# Reading a minibinder interface on a family 25 glycoside hydrolase

An aspartate sits in a loop just beyond a helix that displays tyrosine, isoleucine and leucine, placing a negative charge beside a hydrophobic patch. This site belongs to our target, a glycoside hydrolase family 25 protein from Bacteroidota. The binder has 76 residues and three helices.

Target sequence: MDKSQYPITGIDISRHTGIVDFRKIKEHFNDTIDFVYIKTSEGANLVDVKFETNYYNAILCDIPVGPYHFFKFNVSGKRQAANFLHVINNKIFNLPLVLDVEEWSNTGVHNRDKVIYEIRCFILEVEIRRKEKVMIYTNESSYQKYIQGNFESNKIWICSFSPQPKNLKTWTFWQHSHNGKLEGAEGWVDINTFNGTRKEWNQFLEL

Starting binder: DAELERSKKRRVARVKTLEQAERLRQMYEGLLEFARGVLAEARARGDREEAELYAGFVRVGERSLRRLARRARRLQ

This is the structural model for those sequences.
Amino acid sequence: MDKSQYPITGIDISRHTGIVDFRKIKEHFNDTIDFVYIKTSEGANLVDVKFETNYYNAILCDIPVGPYHFFKFNVSGKRQAANFLHVINNKIFNLPLVLDVEEWSNTGVHNRDKVIYEIRCFILEVEIRRKEKVMIYTNESSYQKYIQGNFESNKIWICSFSPQPKNLKTWTFWQHSHNGKLEGAEGWVDINTFNGTRKEWNQFLEL
Amino acid sequence: DAELERSKKRRVARVKTLEQAERLRQMYEGLLEFARGVLAEARARGDREEAELYAGFVRVGERSLRRLARRARRLQ
Repeated sequence: MDKSQYPITGIDISRHTGIVDFRKIKEHFNDTIDFVYIKTSEGANLVDVKFETNYYNAILCDIPVGPYHFFKFNVSGKRQAANFLHVINNKIFNLPLVLDVEEWSNTGVHNRDKVIYEIRCFILEVEIRRKEKVMIYTNESSYQKYIQGNFESNKIWICSFSPQPKNLKTWTFWQHSHNGKLEGAEGWVDINTFNGTRKEWNQFLEL
Repeated sequence: DAELERSKKRRVARVKTLEQAERLRQMYEGLLEFARGVLAEARARGDREEAELYAGFVRVGERSLRRLARRARRLQ
């Protein structure tokens, strides 16, 4: 990933990241950390116990924040939306609400059309309740199988470890590393960038 | 700390409706409850550096709520 082409840097974290000190993370990125995505929930019943602490600490350090839900393929999309909506409640975010869709992280046999249906149920319920668009985080194979052609109005946060993302022309965020080591986080963190300039980033934050 | 204060002041100035004001008020109340909790725990274990940091956050939050209340009155 070429920092001169993609100047915006963000991380995503969960309870598995361990203790997070956003002041130290800002020092690691030379005071240029631009955003953080924070896991809220997974499936119909799991709540990330660190979400509220991470949310408030990010805001206290003036770091733009967004939430993400980890989608379970064998669970009702509407029930997962209810879990996500309960956890985020009336909280305000600077960034789009995100649904994390990854097949390899969902063990078992999956019916493609059923999975697409449940994703659609999740997105519809969340977008109606919050009056905000959902962005989809996914990898290239899950994108091709479940997302491409089915969710054309939703922005994409793509996970790809190639020199640049392939098999899609438009992406909003790109996760290009999952083994970032930095002062301020106990474990490895995922490193992301934004598809635009600093000026376009500032415009994006105002939406 | 001064940067945080300016950021929160700008956020309050952009409030245009009573609905926006109430949502932001609830967010600041949640932030204050969180910061006061961390402050109390830091004091209980004698962590002076953390206590001072979160006491500062509490003061910023309190000023932000007062600023928001003024803004909301002008919107009525």

Every structure and binding outcome here is computed, and none is measured. Each round edits the reference, meaning the best design so far. Edits are always in the binder, and target residues are labelled as such.

## The outskirts of the interface

Round 1 makes D1M at the binder's N-terminus and R14A in helix 1, where neither residue has a steady target contact. Predicted binding is essentially unchanged, and the start remains the reference. The replacements also find no lasting partner, which probably explains the indifference.

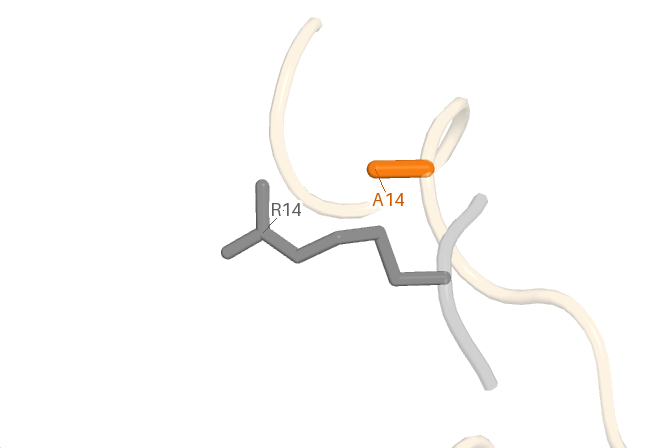
R14A, with no target residue near enough to draw; close-ups show the old side chain in gray, the new one in orange and target residues in blue. These views use one predicted model apiece and draw its polar contacts as dashes; some don't hold up in repeat predictions, and the text doesn't count them.

## Helix 2 and the hydrophobic patch

Round 2 combines L4N, G30L and L31R. L4 grazes target I59, L60 and D62, G30 grazes target Y56, and L31 rests on target Y56, I59 and L60. The variant is far superior by the score and becomes the reference. In a shifted pose, R31 still lies against target I59 and L60, but adds a hydrogen bond to the target I59 backbone and a salt bridge to target D62. Binder R11 also engages target D62 and L207, while N4 and L30 make only glancing contact. The added polar contacts plausibly help, though no edit is isolated.

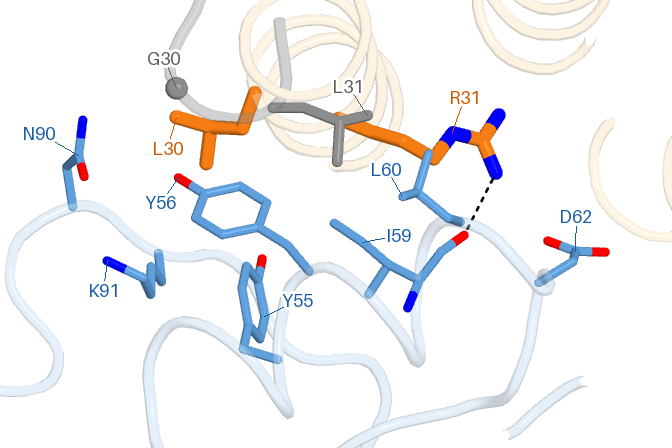
L31R and G30L beside target Y56, I59, L60 and D62.

Round 3 makes R11K, Q20A and F34Q. R11 hydrogen-bonds to the backbone of target D62 and L207, Q20 to that of target E206, and F34 covers target Y56 and L60. The edits are predicted to impair binding severely. No reliable placement of the binder emerges, so contacts cannot tell us which edit is responsible.

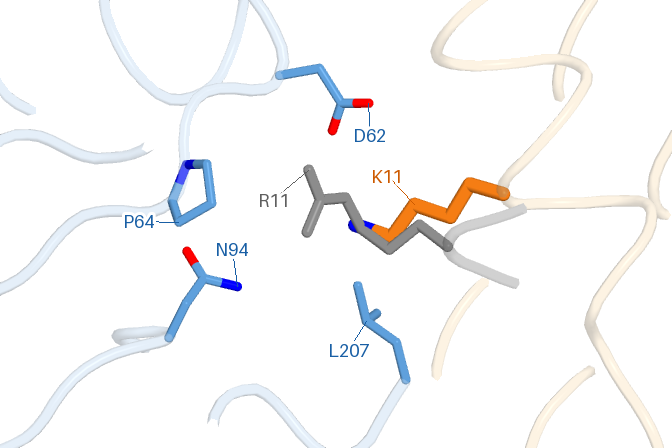
R11K with target D62, P64, N94 and L207.

Round 4 pairs L24I with R31I. L24 leans on target L207, and R31 spans target I59, L60 and D62. This is a much poorer predicted binder. I24 loses steady contact, I31 sits on the hydrophobic patch without polar bonds, and the pose moves, costing R11 contacts. A branched hydrophobic side chain at 31 may take up room without offering arginine's compensating bonds.

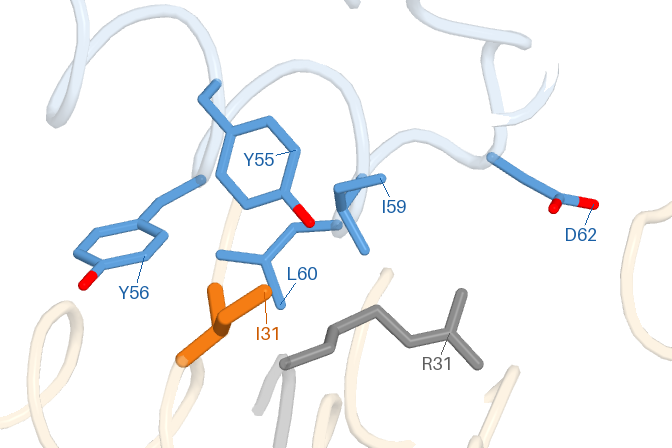
R31I beside target Y56, I59, L60 and D62.

Round 5 tries S7Y and F34I. S7 has no steady partner in this reference, while F34 lies on target Y56 and L60. By the score, the result is inferior. Y7 skims target N202 and L205, and I34 meets target Y56, I59 and L60. The binder shifts and again loses R11 contacts with target D62 and L207, a possible source of the decline.

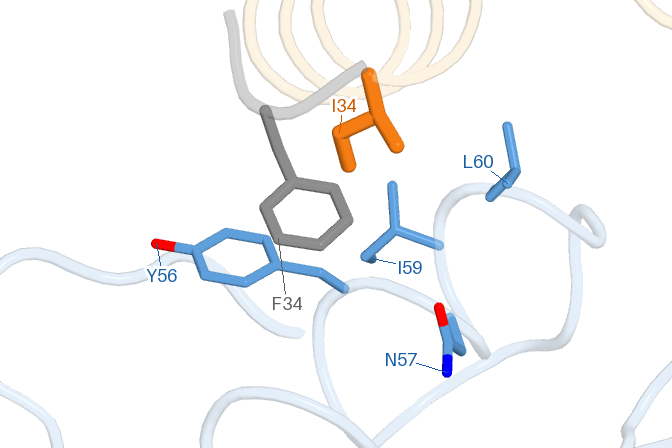
F34I with target Y56, N57, I59 and L60.

Round 6 makes L30G and R31A. L30 only brushes the target around Y56 and I92, whereas R31 bonds to target I59 and D62. The pair is predicted to improve binding and is carried forward. A31 nestles against target Y56, I59 and L60, while binder Q20 gains packing with target L207 and binder R23 with target I92. The salt bridge from position 31 is therefore dispensable, perhaps because small side chains let helix 2 seat more comfortably.

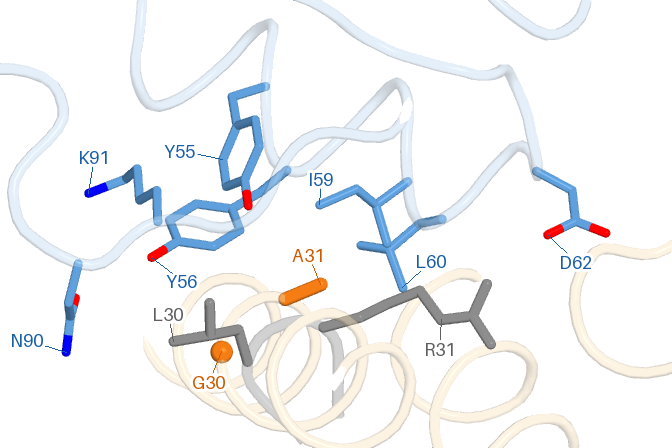
R31A and L30G beside target Y56, I59, L60 and D62.

## The rim around target L60

Round 7 introduces N4I and F57M. N4 lacks a steady contact, and F57, in helix 3, touches target L60 and C61. The outcome is a better predicted binder, which becomes the reference. I4 now contacts target C61, M57 lies against target R23 and L60, and binder S7 and K8 gain hydrogen bonds to target D62 and the target L60 backbone, respectively. Flexible methionine may make room for isoleucine to settle helix 1, but their contributions cannot be separated.

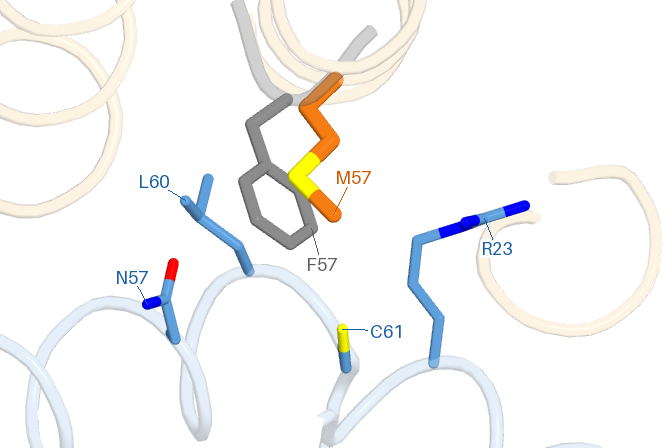
F57M among target R23, N57, L60 and C61.

Round 8 combines G30S, F34L and L53A. G30 grazes target Y56, F34 spreads over target T53, Y56, N57 and L60, and L53 meets target R23. The score hardly moves, so the reference stands. S30 and L34 both rest on target Y56, and A53 still reaches target R23. New contacts from binder D1 and I4 may offset the narrower coverage at 34.

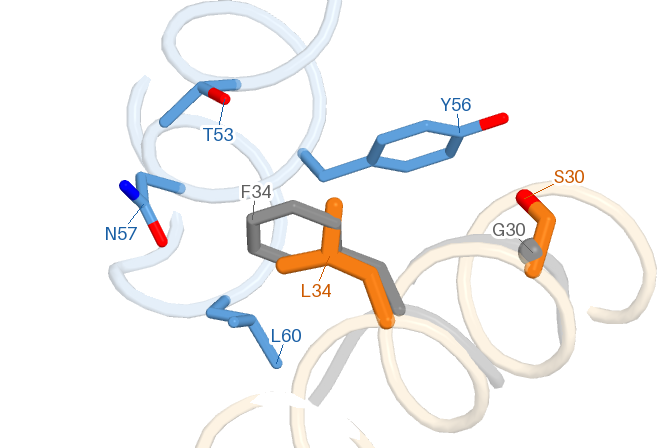
F34L and G30S with target T53, Y56, N57 and L60.

Round 9 makes D1M and K8M. D1 skims target R23 and E27, while K8 lies along target L60 and D62 and hydrogen-bonds to both. Predicted binding stays level, and neither edit is kept. M8 loses the bond to target L60 but retains the packing and its own backbone bond to target D62, and the M1 backbone bonds to target E27. Lysine's charge seems unnecessary here.

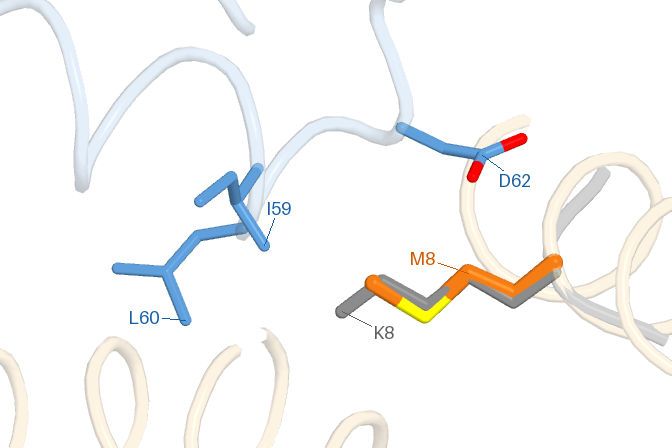
K8M beside target I59, L60 and D62.

## Helix 1 and the surface around target Y56

Round 10 brings I4Y, S7F and F34Y. I4 touches target C61, S7 hydrogen-bonds to target K26 and D62, and F34 covers the surface around target Y56. The combination is inferior by the score. Y34 gains a hydrogen bond to target T53, but Y4 and F7 have no stable partners, and K8 loses its hold. Bulky rings probably fit poorly on this face of helix 1.

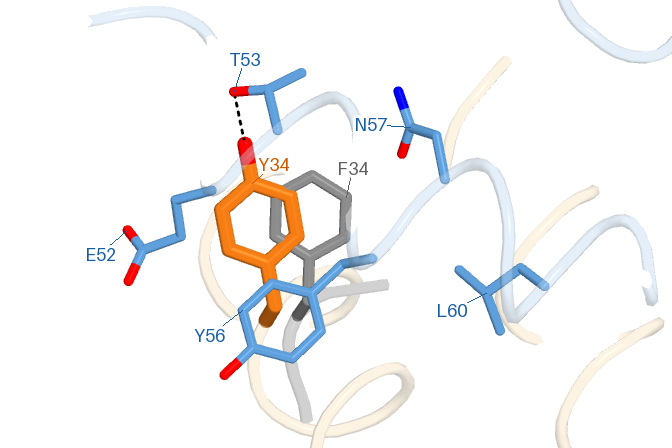
F34Y with target E52, T53, Y56, N57 and L60.

Round 11 makes S7Y, R23L and F34S. S7 bonds to target K26 and D62, and F34 sits by target Y56. Binder R23 lies across target I92 and L207 and forms a salt bridge with target E206. A large impairment of binding is predicted. In the altered pose, Y7 has no steady contact, L23 keeps only target I92, and S34 only target Y56. Weakening several regions together may explain the size of the drop.

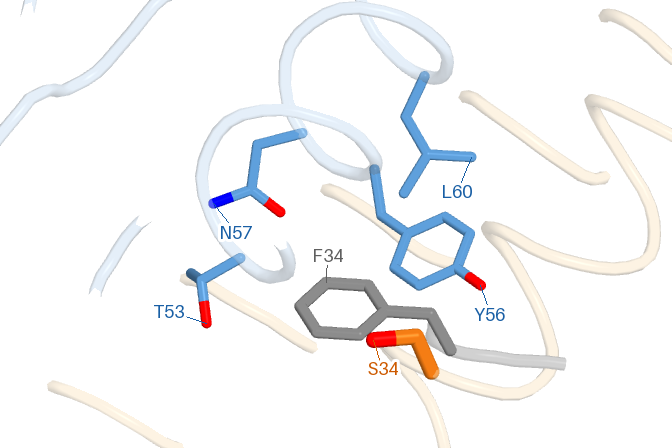
F34S beside target T53, Y56, N57 and L60.

Round 12 pairs K8I, at the contact with target L60 and D62, with F34Q, at the contact with target T53, Y56, N57 and L60. The variant scores about the same and is not adopted. I8 retains target D62, Q34 retains target Y56, and I4 adds packing on target R23 and K26. Since F34Q is tolerated here, it may not account for round 3, although that reference was different.

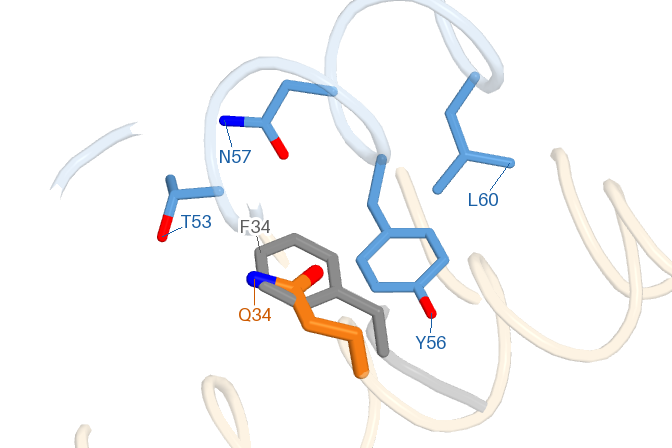
F34Q with target T53, Y56, N57 and L60.

## The target's D62 loop and C-terminus

Round 13 makes S7N and R11V. S7 bonds to target K26 and D62, and R11 links a salt bridge at target D62 with a hydrogen bond to the target L207 backbone. The edits yield a poorer predicted binder. V11 touches target D62 and P64, N7 has no lasting contact, and the pose shifts. Valine has neither arginine's reach nor its charge, which likely contributes.

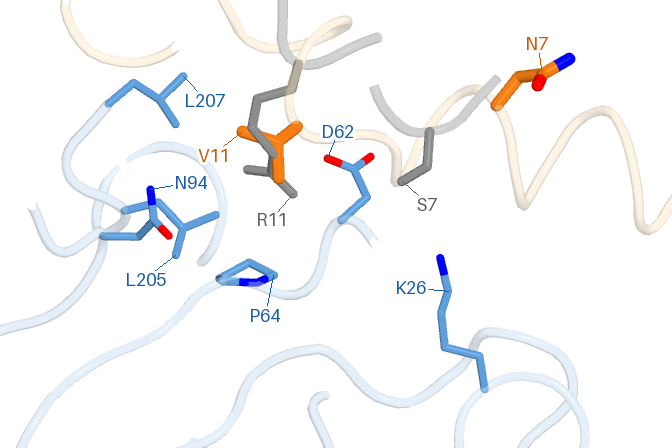
R11V and S7N among target K26, D62, P64 and L207.

Round 14 couples R11V with G30Q. R11 connects target D62 and L207, while G30 brushes target Y56. These edits are predicted to impair binding. Q30 still only brushes that tyrosine, V11 contacts target D62 and P64, and the binder moves, breaking the S7 hydrogen bonds. The edit shared with round 13 points toward R11V without isolating it.

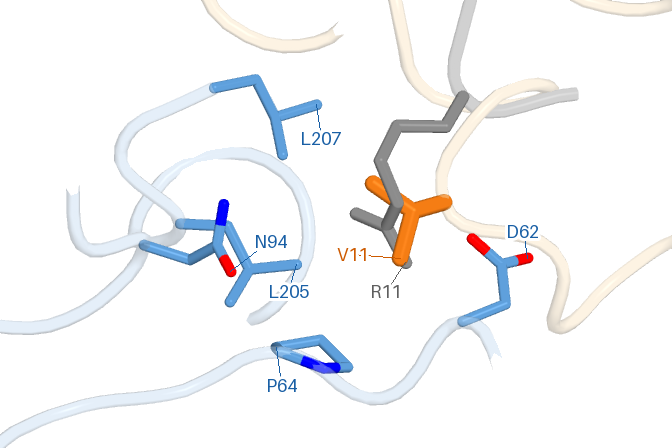
R11V with target D62, P64, N94 and L207.

Round 15 combines K8T, R23V and F34Q. K8 contacts target L60 and D62, binder R23 pairs with target E206, and F34 lies around target Y56. The design is inferior by the score. T8 scarcely reaches target D62, Q34 keeps only target Y56, and V23 retains target I92 and L207 without the salt bridge. Binder Q20 also loses its bond to target E206. Given round 12, suspicion falls mainly on K8T or R23V.

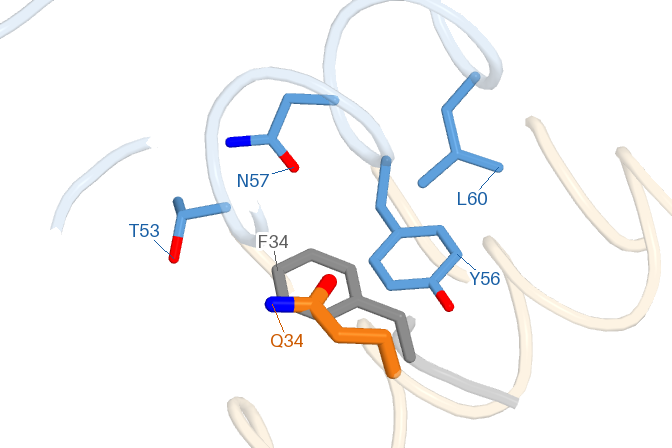
F34Q beside target T53, Y56, N57 and L60.

Round 16 makes I4L, R11N and A31L. I4 meets target C61, R11 spans target D62 and L207, and A31 sits against target I59 and L60. Predicted binding is far poorer. L4 contacts target R23 and L60, N11 bonds to target D62 but misses target L207, and L31 adds target Y56. Binder Q20 and R23 lose contacts at the target's C-terminus, suggesting that shorter reach at 11, extra bulk at 31, or both loosen that side.

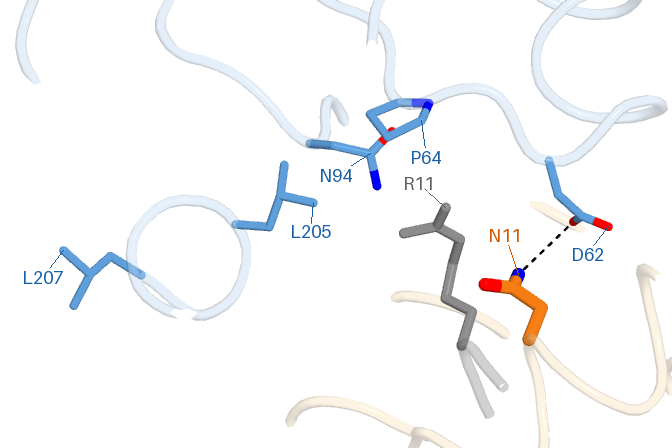
R11N with target D62, P64, N94 and L207.

Round 17 tries K8A and R23K. K8 lies on target L60 and D62, and binder R23 contacts target I92, E206 and L207. The score shows no real change, and the reference is retained. A8 keeps its backbone bond to target D62, and K23 rests on target I92 and L207 without a salt bridge. A long, positive side chain may matter more at 23 than that particular ion pair.

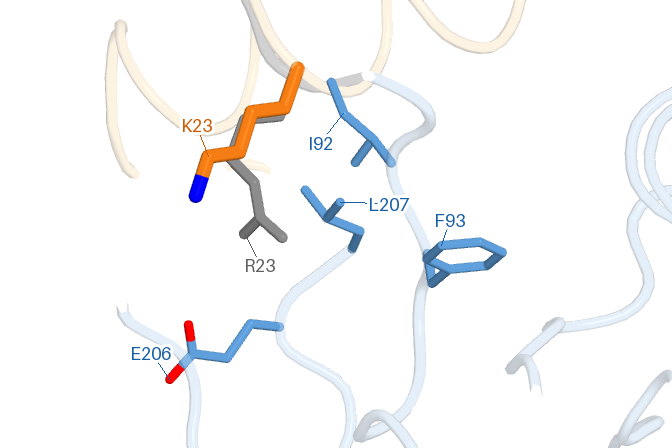
R23K among target I92, F93, E206 and L207.

Round 18 pairs R11M with F34I, changing the link between target D62 and L207 and the ring over target T53, Y56, N57 and L60. The variant is a poorer predicted binder. M11 touches target D62, P64, N94 and L207, I34 keeps only target Y56, and the shifted pose loses I4 and S7 contacts. Hydrophobic reach apparently cannot replace arginine's polar bonds, though F34I may share the blame.

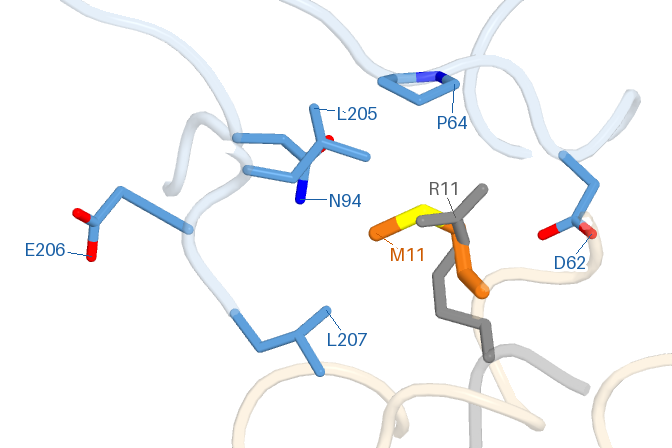
R11M beside target D62, P64, N94 and L207.

## The whole interface

The best design overall comes from round 7. It differs from the start by L4I, L31A and F57M, is far superior to it by the score, and has a confidently predicted interface.

Final binder: DAEIERSKKRRVARVKTLEQAERLRQMYEGALEFARGVLAEARARGDREEAELYAGMVRVGERSLRRLARRARRLQ

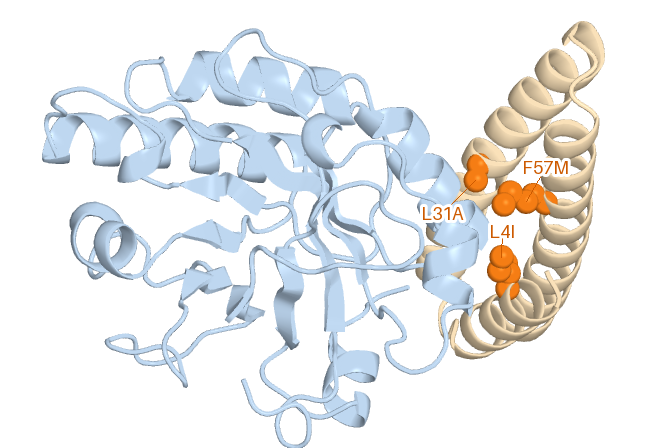
The final complex, with the target in pale blue, the binder in pale orange and side chains that differ from the start as orange spheres.

On helix 1, the predictions favor polar contacts around target D62: a small serine at binder position 7, and an arginine at 11 that also reaches target L207. Every variant replacing either fares worse, although always alongside other edits. Position 8 is more permissive, accepting methionine, isoleucine or alanine.

Against the hydrophobic patch of target Y56, I59 and L60, the favored arrangement is alanine at binder position 31 with a small neighbor at 30. Isoleucine at 4 and methionine at 57 together line the rim. Phenylalanine at 34 gives broad coverage, though leucine and glutamine are tolerated in some combinations. Near the target's C-terminus, the predictions favor arginine or lysine at binder position 23, with binder Q20 bonding to the target backbone.

They disfavor combinations that put leucine or isoleucine at 31, aromatic rings at 4 and 7, or uncharged residues at 11 and 23. Extra local packing is no guarantee of better predicted binding when contacts elsewhere come loose.